The starting design is a 63-residue minibinder that lays its second and third helices against a NUDIX domain-containing protein from the DPANN group. All structures and binding outcomes described here come from computation, not experiment.

Target sequence: MNYLDIINEDDEIIGREERNTVHEKHLLHRSIHIIVVNNKNQILLQLRKASKKQYPLFWSGSTAGHIDSGENVTKCAIREIFEEIGLKTKLTFVDKFIINDAVEHELVNVFFTRSDGPFKIDFGEVEKVEWFDIETLRKNNSMKMTPHCRKAIDLVIKKYF

Starting design: MKIEDFDLKDLIDGLTEEEKEEMDRVVDELVEELFGEDDTEGLESWKDNMKYAFYKQLRIEKQ

Predicted complex (target, then binder):
Amino acid sequence: MNYLDIINEDDEIIGREERNTVHEKHLLHRSIHIIVVNNKNQILLQLRKASKKQYPLFWSGSTAGHIDSGENVTKCAIREIFEEIGLKTKLTFVDKFIINDAVEHELVNVFFTRSDGPFKIDFGEVEKVEWFDIETLRKNNSMKMTPHCRKAIDLVIKKYF
Amino acid sequence: MKIEDFDLKDLIDGLTEEEKEEMDRVVDELVEELFGEDDTEGLESWKDNMKYAFYKQLRIEKQ
Repeated sequence: MNYLDIINEDDEIIGREERNTVHEKHLLHRSIHIIVVNNKNQILLQLRKASKKQYPLFWSGSTAGHIDSGENVTKCAIREIFEEIGLKTKLTFVDKFIINDAVEHELVNVFFTRSDGPFKIDFGEVEKVEWFDIETLRKNNSMKMTPHCRKAIDLVIKKYF
Repeated sequence: MKIEDFDLKDLIDGLTEEEKEEMDRVVDELVEELFGEDDTEGLESWKDNMKYAFYKQLRIEKQ
């Protein structure tokens, strides 16, 4: 049973609900999105598995996930990046934004880190990973990315590059 | 001047007591969940990275 905190647009917790119900009722909830850049200015992206309920086979940030009910946002980011790709690097909070489309209603917390690895990829959670040049991503609007990924990349590039 | 250019101790000193208690709780939970008792290599460095992340999230959100 996986519960999420339900929030208002001021990022205040107003309730708690089971994950499937959150999506069925289109309730605003919290997530994280982490962008990893190496020393060659390439961003690590992950391809979501075909079995995912939301955005199957879309490119996503280096790590992304829902924040569990009661979990601190920074704790979630640190835990997820370590568990999913094996990094213990310094994370920098970048910004947050709301996605409200037909699939998701989420407040996305964006984090940034620099790392050349080594990585320990959990391929039980991830279809594959790939490095993309920042300049390629800046110009490319045809790549099949989640809106979360597109906006997180744009925020990181604008602020740091 | 970027925030990561400051000494971590000085940044943390700017937190309220409530914020420091929450930071310490988050760090303790992460260490308990992710580190074994016998795996101390890099622990202090990783704890500093956790504190930095907490501070940055809190201060940037308030800006």

Binder helix 2 follows a target helix, with E29 and E33 forming salt bridges to target K75, and L30 and L34 covering a patch formed by target I78, R79 and F82. Binder helix 3 starts with W46 and M50 beside that same patch, then runs along the target loop from K88 to L91 and the strand holding T92 and F93. At its far end, binder E61 pairs with target K96 but also lies near the like-charged target D11.

## Variant 1

L30E+A53Y is a large predicted loss against the starting design. No reliable binding pose emerges, so any explanation is inference. L30E puts a charge where leucine covered hydrophobic target I78, while A53Y asks a bulky ring to fit where a methyl group met target L91.

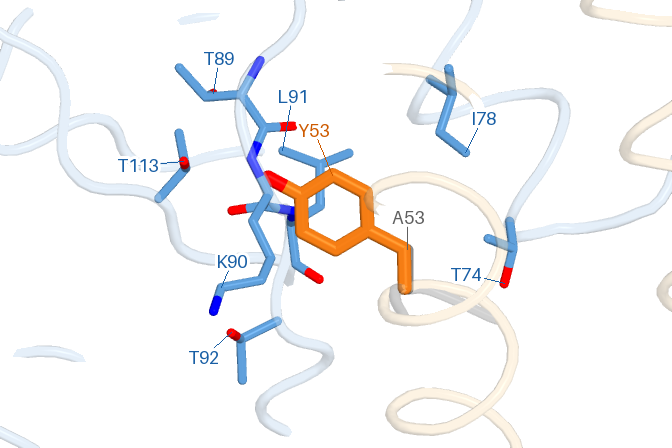
A53Y overlaid on the earlier pose near target T74, I78 and L91, with the old side chain gray, the new one orange and target residues blue. Throughout, dashed lines are the polar contacts of just the one model drawn; the description keeps to bonds found in a majority of the models.

## Variant 2

E22K+Q57H comes out far behind in the prediction, and its placement is uncertain. Binder E22 only grazed target N72, whereas Q57 lay against target V73 and F93. A stiffer histidine may fit poorly there, or the new lysine may be unwelcome near target K75.

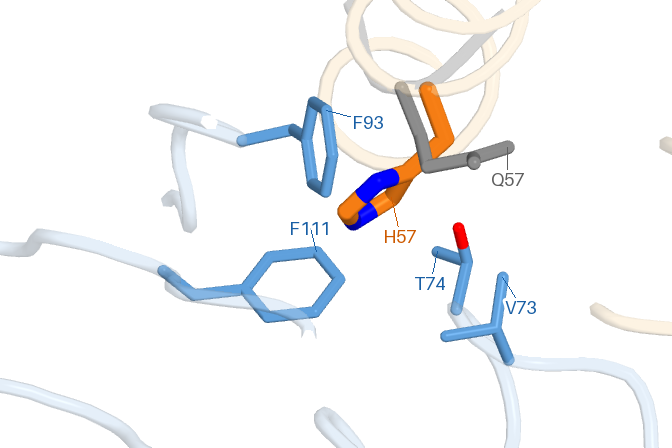
Q57H overlaid on the earlier pose, beside target V73, T74 and F93.

## Variant 3

L34G+A53I+K56P is predicted to be very harmful, leaving no dependable pose. Glycine removes the side chain that met target R79 and F82, and isoleucine adds bulk beside target L91. Proline, replacing a lysine that touched target T92, probably distorts helix 3.

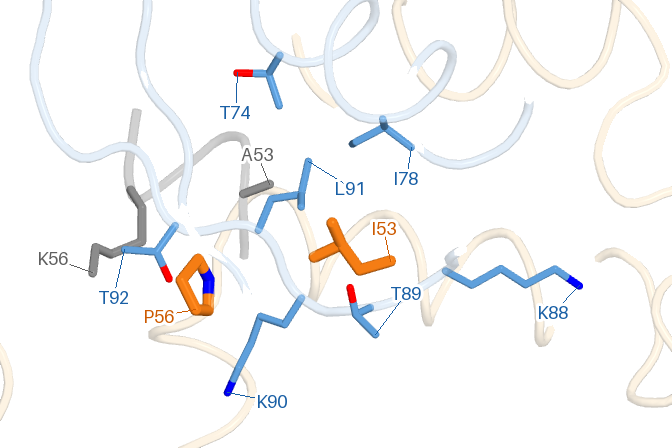
A53I and K56P overlaid on the earlier pose, near target K90, L91 and T92.

## Variant 4

M50I+Y55L is a predicted gain and becomes the current lead. Isoleucine keeps the methionine's contact with target I78, and neither residue at 55 steadily touches the target. Binder N49 even loses its hydrogen bond to the target K88 backbone. The contacts do not explain the gain, though a less flexible side chain at 50 might contribute.

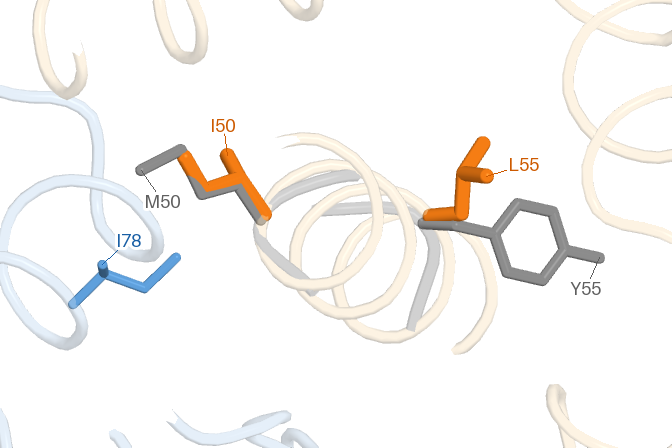
M50I and Y55L, shown with target I78.

## Variant 5

V26T+A53I falls far behind the current lead in the prediction. Threonine stays against target K75 and now hydrogen-bonds to target N72, while I53 reaches beyond target L91 to T74 and F111. Binder S45 and N49 gain hydrogen bonds, but E22 loses its bond to target N72 and E61 its salt bridge to target K96. Extra bulk at 53 may be shifting the whole binder.

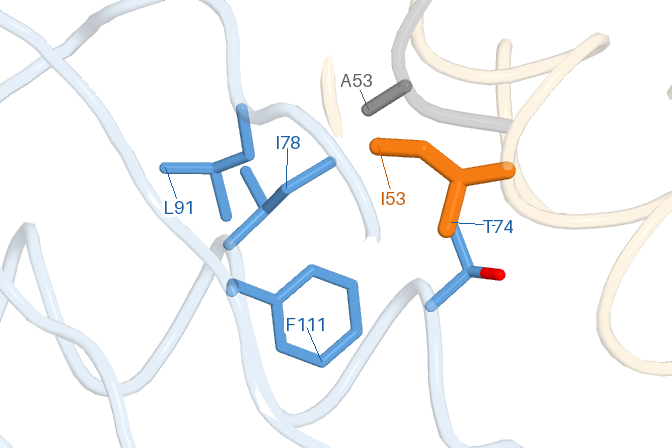
A53I among target T74, I78, L91 and F111.

## Variant 6

With L34F+A53L, the predicted loss is again large. F34 spreads from target F82 onto I78 and R79, and L53 adds target T74, T92, F93 and F111 to the alanine's contact with L91. Meanwhile binder V26 and E29 no longer rest against target K75, and E22 loses its bond to target N72. The larger side chains may pry helix 2 away, so a richer set of local contacts need not mean a better design.

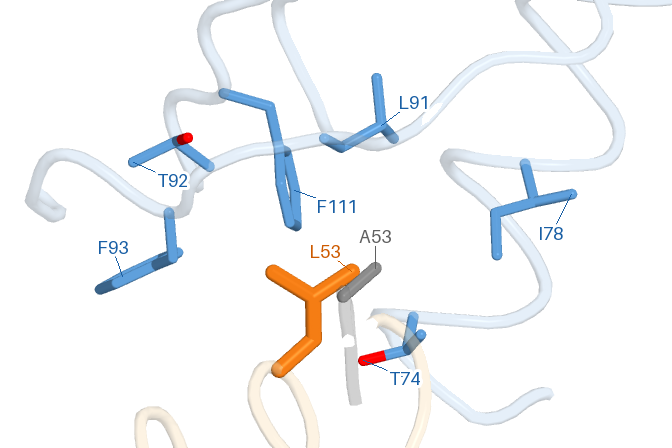
A53L surrounded by target T74, L91, T92, F93 and F111.

## Variant 7

E33D+W46V+F54Q is predicted to do considerable harm, and the binder cannot be placed with certainty. Aspartate may be too short for the glutamate's salt bridge to target K75, and valine offers target K88 much less surface than tryptophan. Binder F54 only brushed target N72 and T74, but may support the binder's own fold.

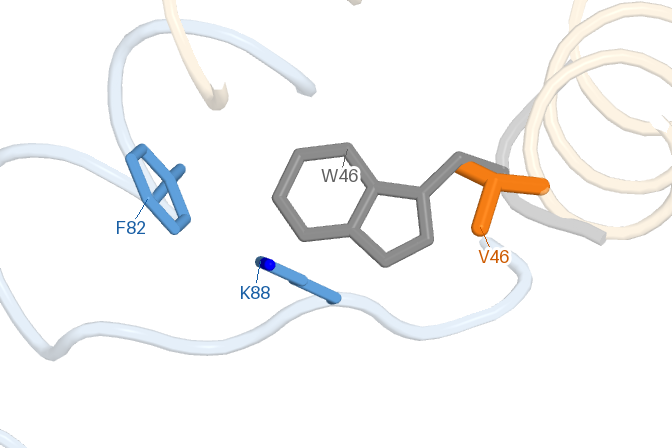
W46V overlaid on the earlier pose, next to target F82 and K88.

## Variant 8

G36D+K56T comes out ahead in the prediction and takes over as the current lead. Lysine touched only target T92, whereas threonine also meets target F93 and hydrogen-bonds to its backbone. A short hydroxyl side chain plausibly suits this exposed strand edge. Binder Y52 gains contact with target L91, and N49 recovers its bond to the target K88 backbone. Loop position 36 makes no steady contact before or after, though an indirect contribution is possible.

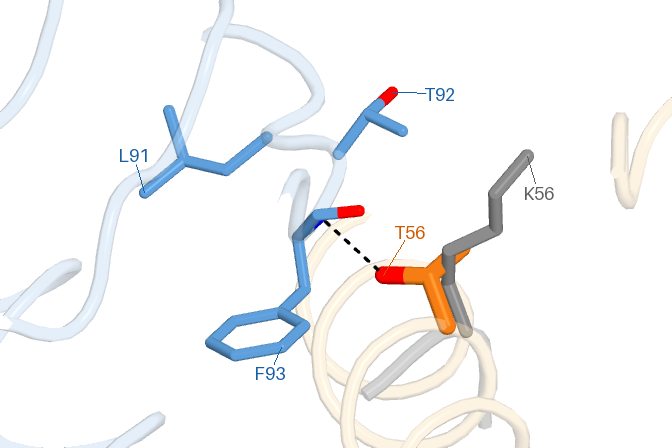
K56T alongside target L91, T92 and F93.

## Variant 9

F54L+T56K brings a large predicted loss. Restoring lysine removes the contact and backbone bond with target F93, and binder Y52 slips off target L91 and T92. L54 settles against target T74 and binder Q57 gains a hydrogen bond to it, evidently without compensating. This supports threonine at 56, although F54L may share the cost.

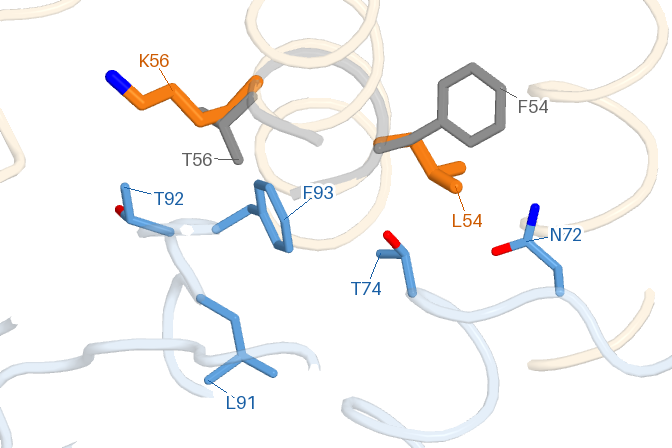
T56K and F54L, with target N72, T74, T92 and F93.

## Variant 10

The prediction puts I50W+F54N far behind, with no trustworthy pose. Tryptophan may overfill the space where isoleucine met target I78. Asparagine replaces a ring that had little contact with the target but could be needed in the binder's core.

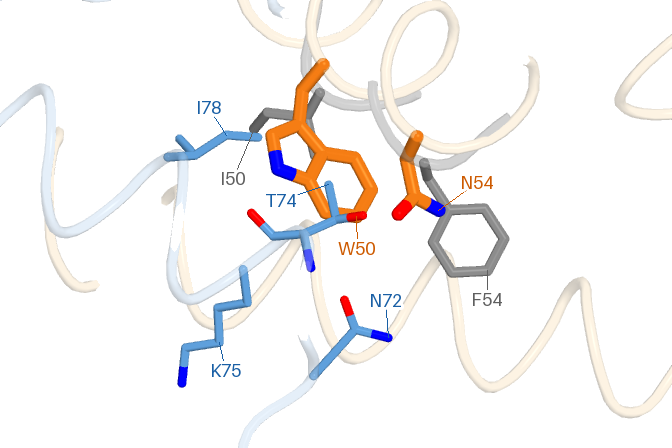
I50W and F54N overlaid on the earlier pose, near target T74, K75 and I78.

## Variant 11

L34Q+I60Q is predicted to be harmless but no improvement, so it is not kept. Q34 retains target F82, gives up R79, and hydrogen-bonds to the target at I78 and K88. Q60 stays against target F93 and adds a bond to target D95. These gains may be offset by losing the bond from binder N49 to target K88 and the salt bridge from binder E61 to target K96.

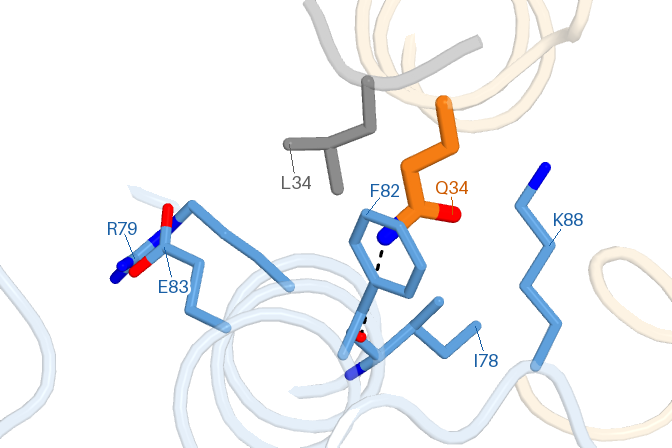
L34Q near target I78, R79, F82 and K88.

## Variant 12

W46F+N49M+I60V is predicted to be helpful and becomes the current lead. F46 keeps target K88 but leaves I78, which binder L34 now reaches. M49 trades the asparagine's backbone hydrogen bond for contact along target K88, T89 and K90, and V60 still meets target F93. Binder L30 and L34 leave target R79, while L34's backbone and D39 engage target K88. Nonpolar side chains may suit the long carbon stems of these lysines, but no single swap can be credited.

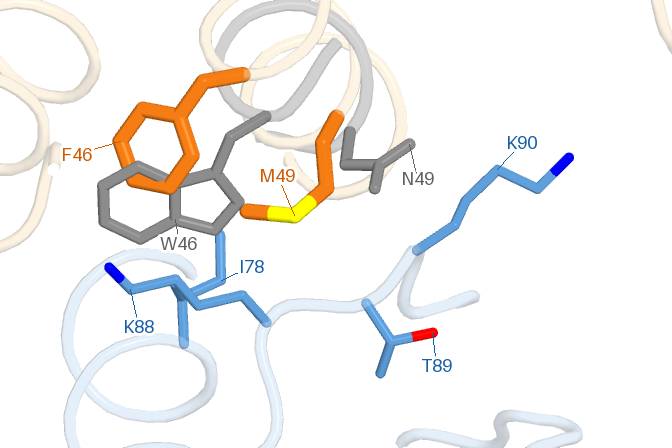
N49M and W46F, with target I78, K88, T89 and K90.

## Variant 13

E33Q+F46Q is a heavy predicted loss that leaves the pose unresolved. The first swap removes the charge that paired with target K75, and the second replaces the ring against target K88 with a polar amide. Either could account for it.

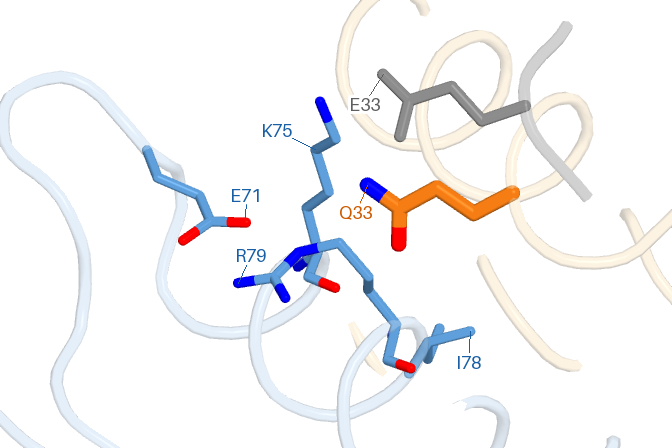
E33Q overlaid on the earlier pose, near target E71, K75 and R79.

## Variant 14

E29D+Y52H comes out level in the prediction, and the current lead stays. D29 still touches target K75 but loses the salt bridge. H52 covers less of target L91 and T92 than tyrosine, yet keeps the K90 contact and the hydrogen bond to T92. The lost interactions appear dispensable here.

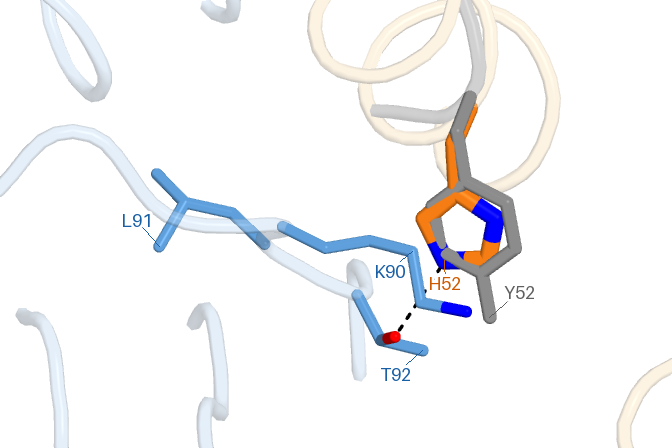
Y52H beside target K90, L91 and T92.

## Variant 15

L30W+M49L is predicted to be very harmful, and no convincing pose is found. Tryptophan is probably too large for the leucine's place against target K75 and I78. Branched leucine may also follow the target loop from K88 to K90 less well than methionine.

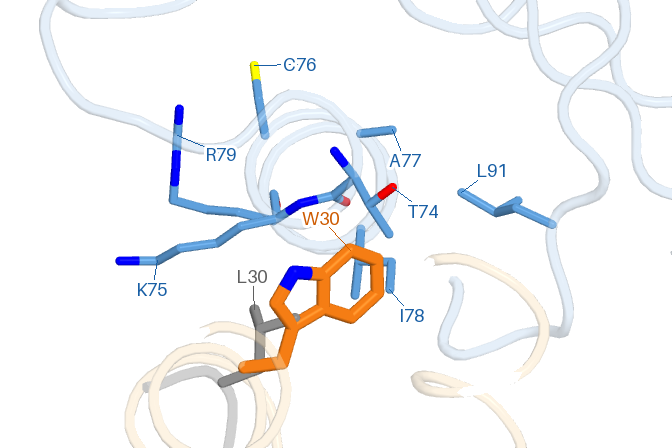
L30W overlaid on the earlier pose, near target K75, I78 and R79.

## Variant 16

F46Q+A53T+E61R ends far behind in the prediction, with the binder's placement in doubt. Glutamine again removes the ring at target K88, and threonine enlarges the side chain facing target L91. Arginine could relieve repulsion from target D11, but would put a positive charge where glutamate paired with target K96.

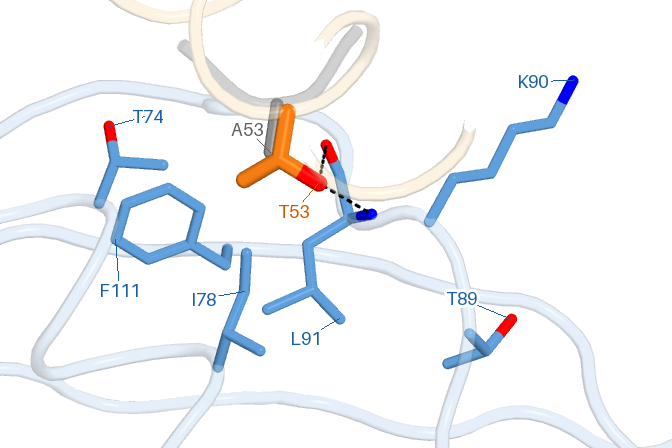
A53T near target T74, I78, L91 and F111.

## Variant 17

E22V+V60A makes no appreciable difference to the prediction and is not carried forward. V22 gives up the glutamate's hydrogen bond and merely skims target N72, while A60 still reaches target F93. Binder D39 also stops resting against target K88. Both swapped positions seem to tolerate smaller side chains.

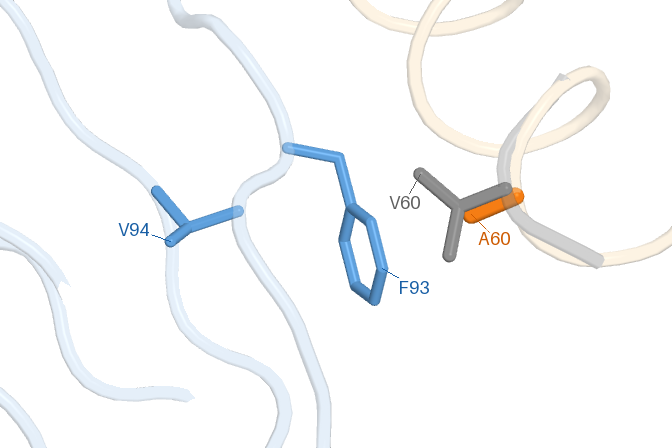
V60A next to target F93 and V94.

## What the target wants

The best design is variant 12, which carries G36D, W46F, N49M, M50I, Y55L, K56T and I60V. It comes out far ahead of the starting design in the prediction, with a confidently modelled interface.

Final design: MKIEDFDLKDLIDGLTEEEKEEMDRVVDELVEELFDEDDTEGLESFKDMIKYAFLTQLRVEKQ

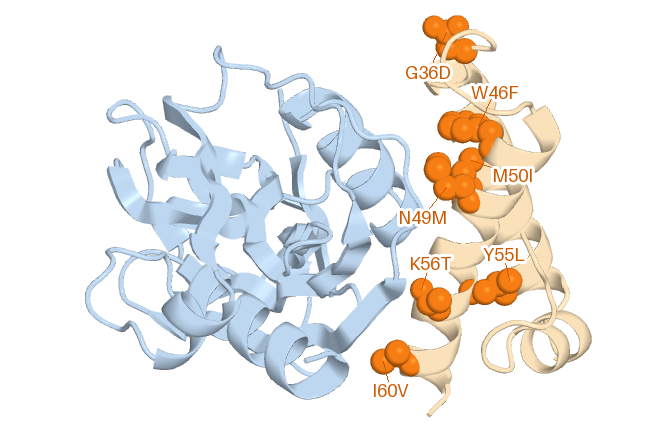
The whole final complex, with the target pale blue, the binder pale orange and side chains that differ from the start as orange spheres.

Every variant combines swaps, so preferences at single positions remain inferences. The predictions favor medium-sized nonpolar side chains around target I78 and F82, supplied by binder L30, L34 and I50, although glutamine is tolerated at 34. They favor an aromatic ring at binder 46 and methionine at 49 along the target's K88 loop, and glutamate at 33 facing target K75. At the target strand, the best-supported choice is threonine at 56, bonding to the F93 backbone, with Q57 retained nearby. Binder positions 22, 29, 52 and 60 allow some variation.

The predictions favor keeping binder A53 small: every variant that enlarges it falls far behind, even when it adds contacts. Every variant replacing F54 does too, although that ring has little contact with the target. Also best avoided are tryptophan at 30 or 50, a charge at 30, shortening or neutralizing E33, losing the ring at 46, and glycine or proline within the interface helices.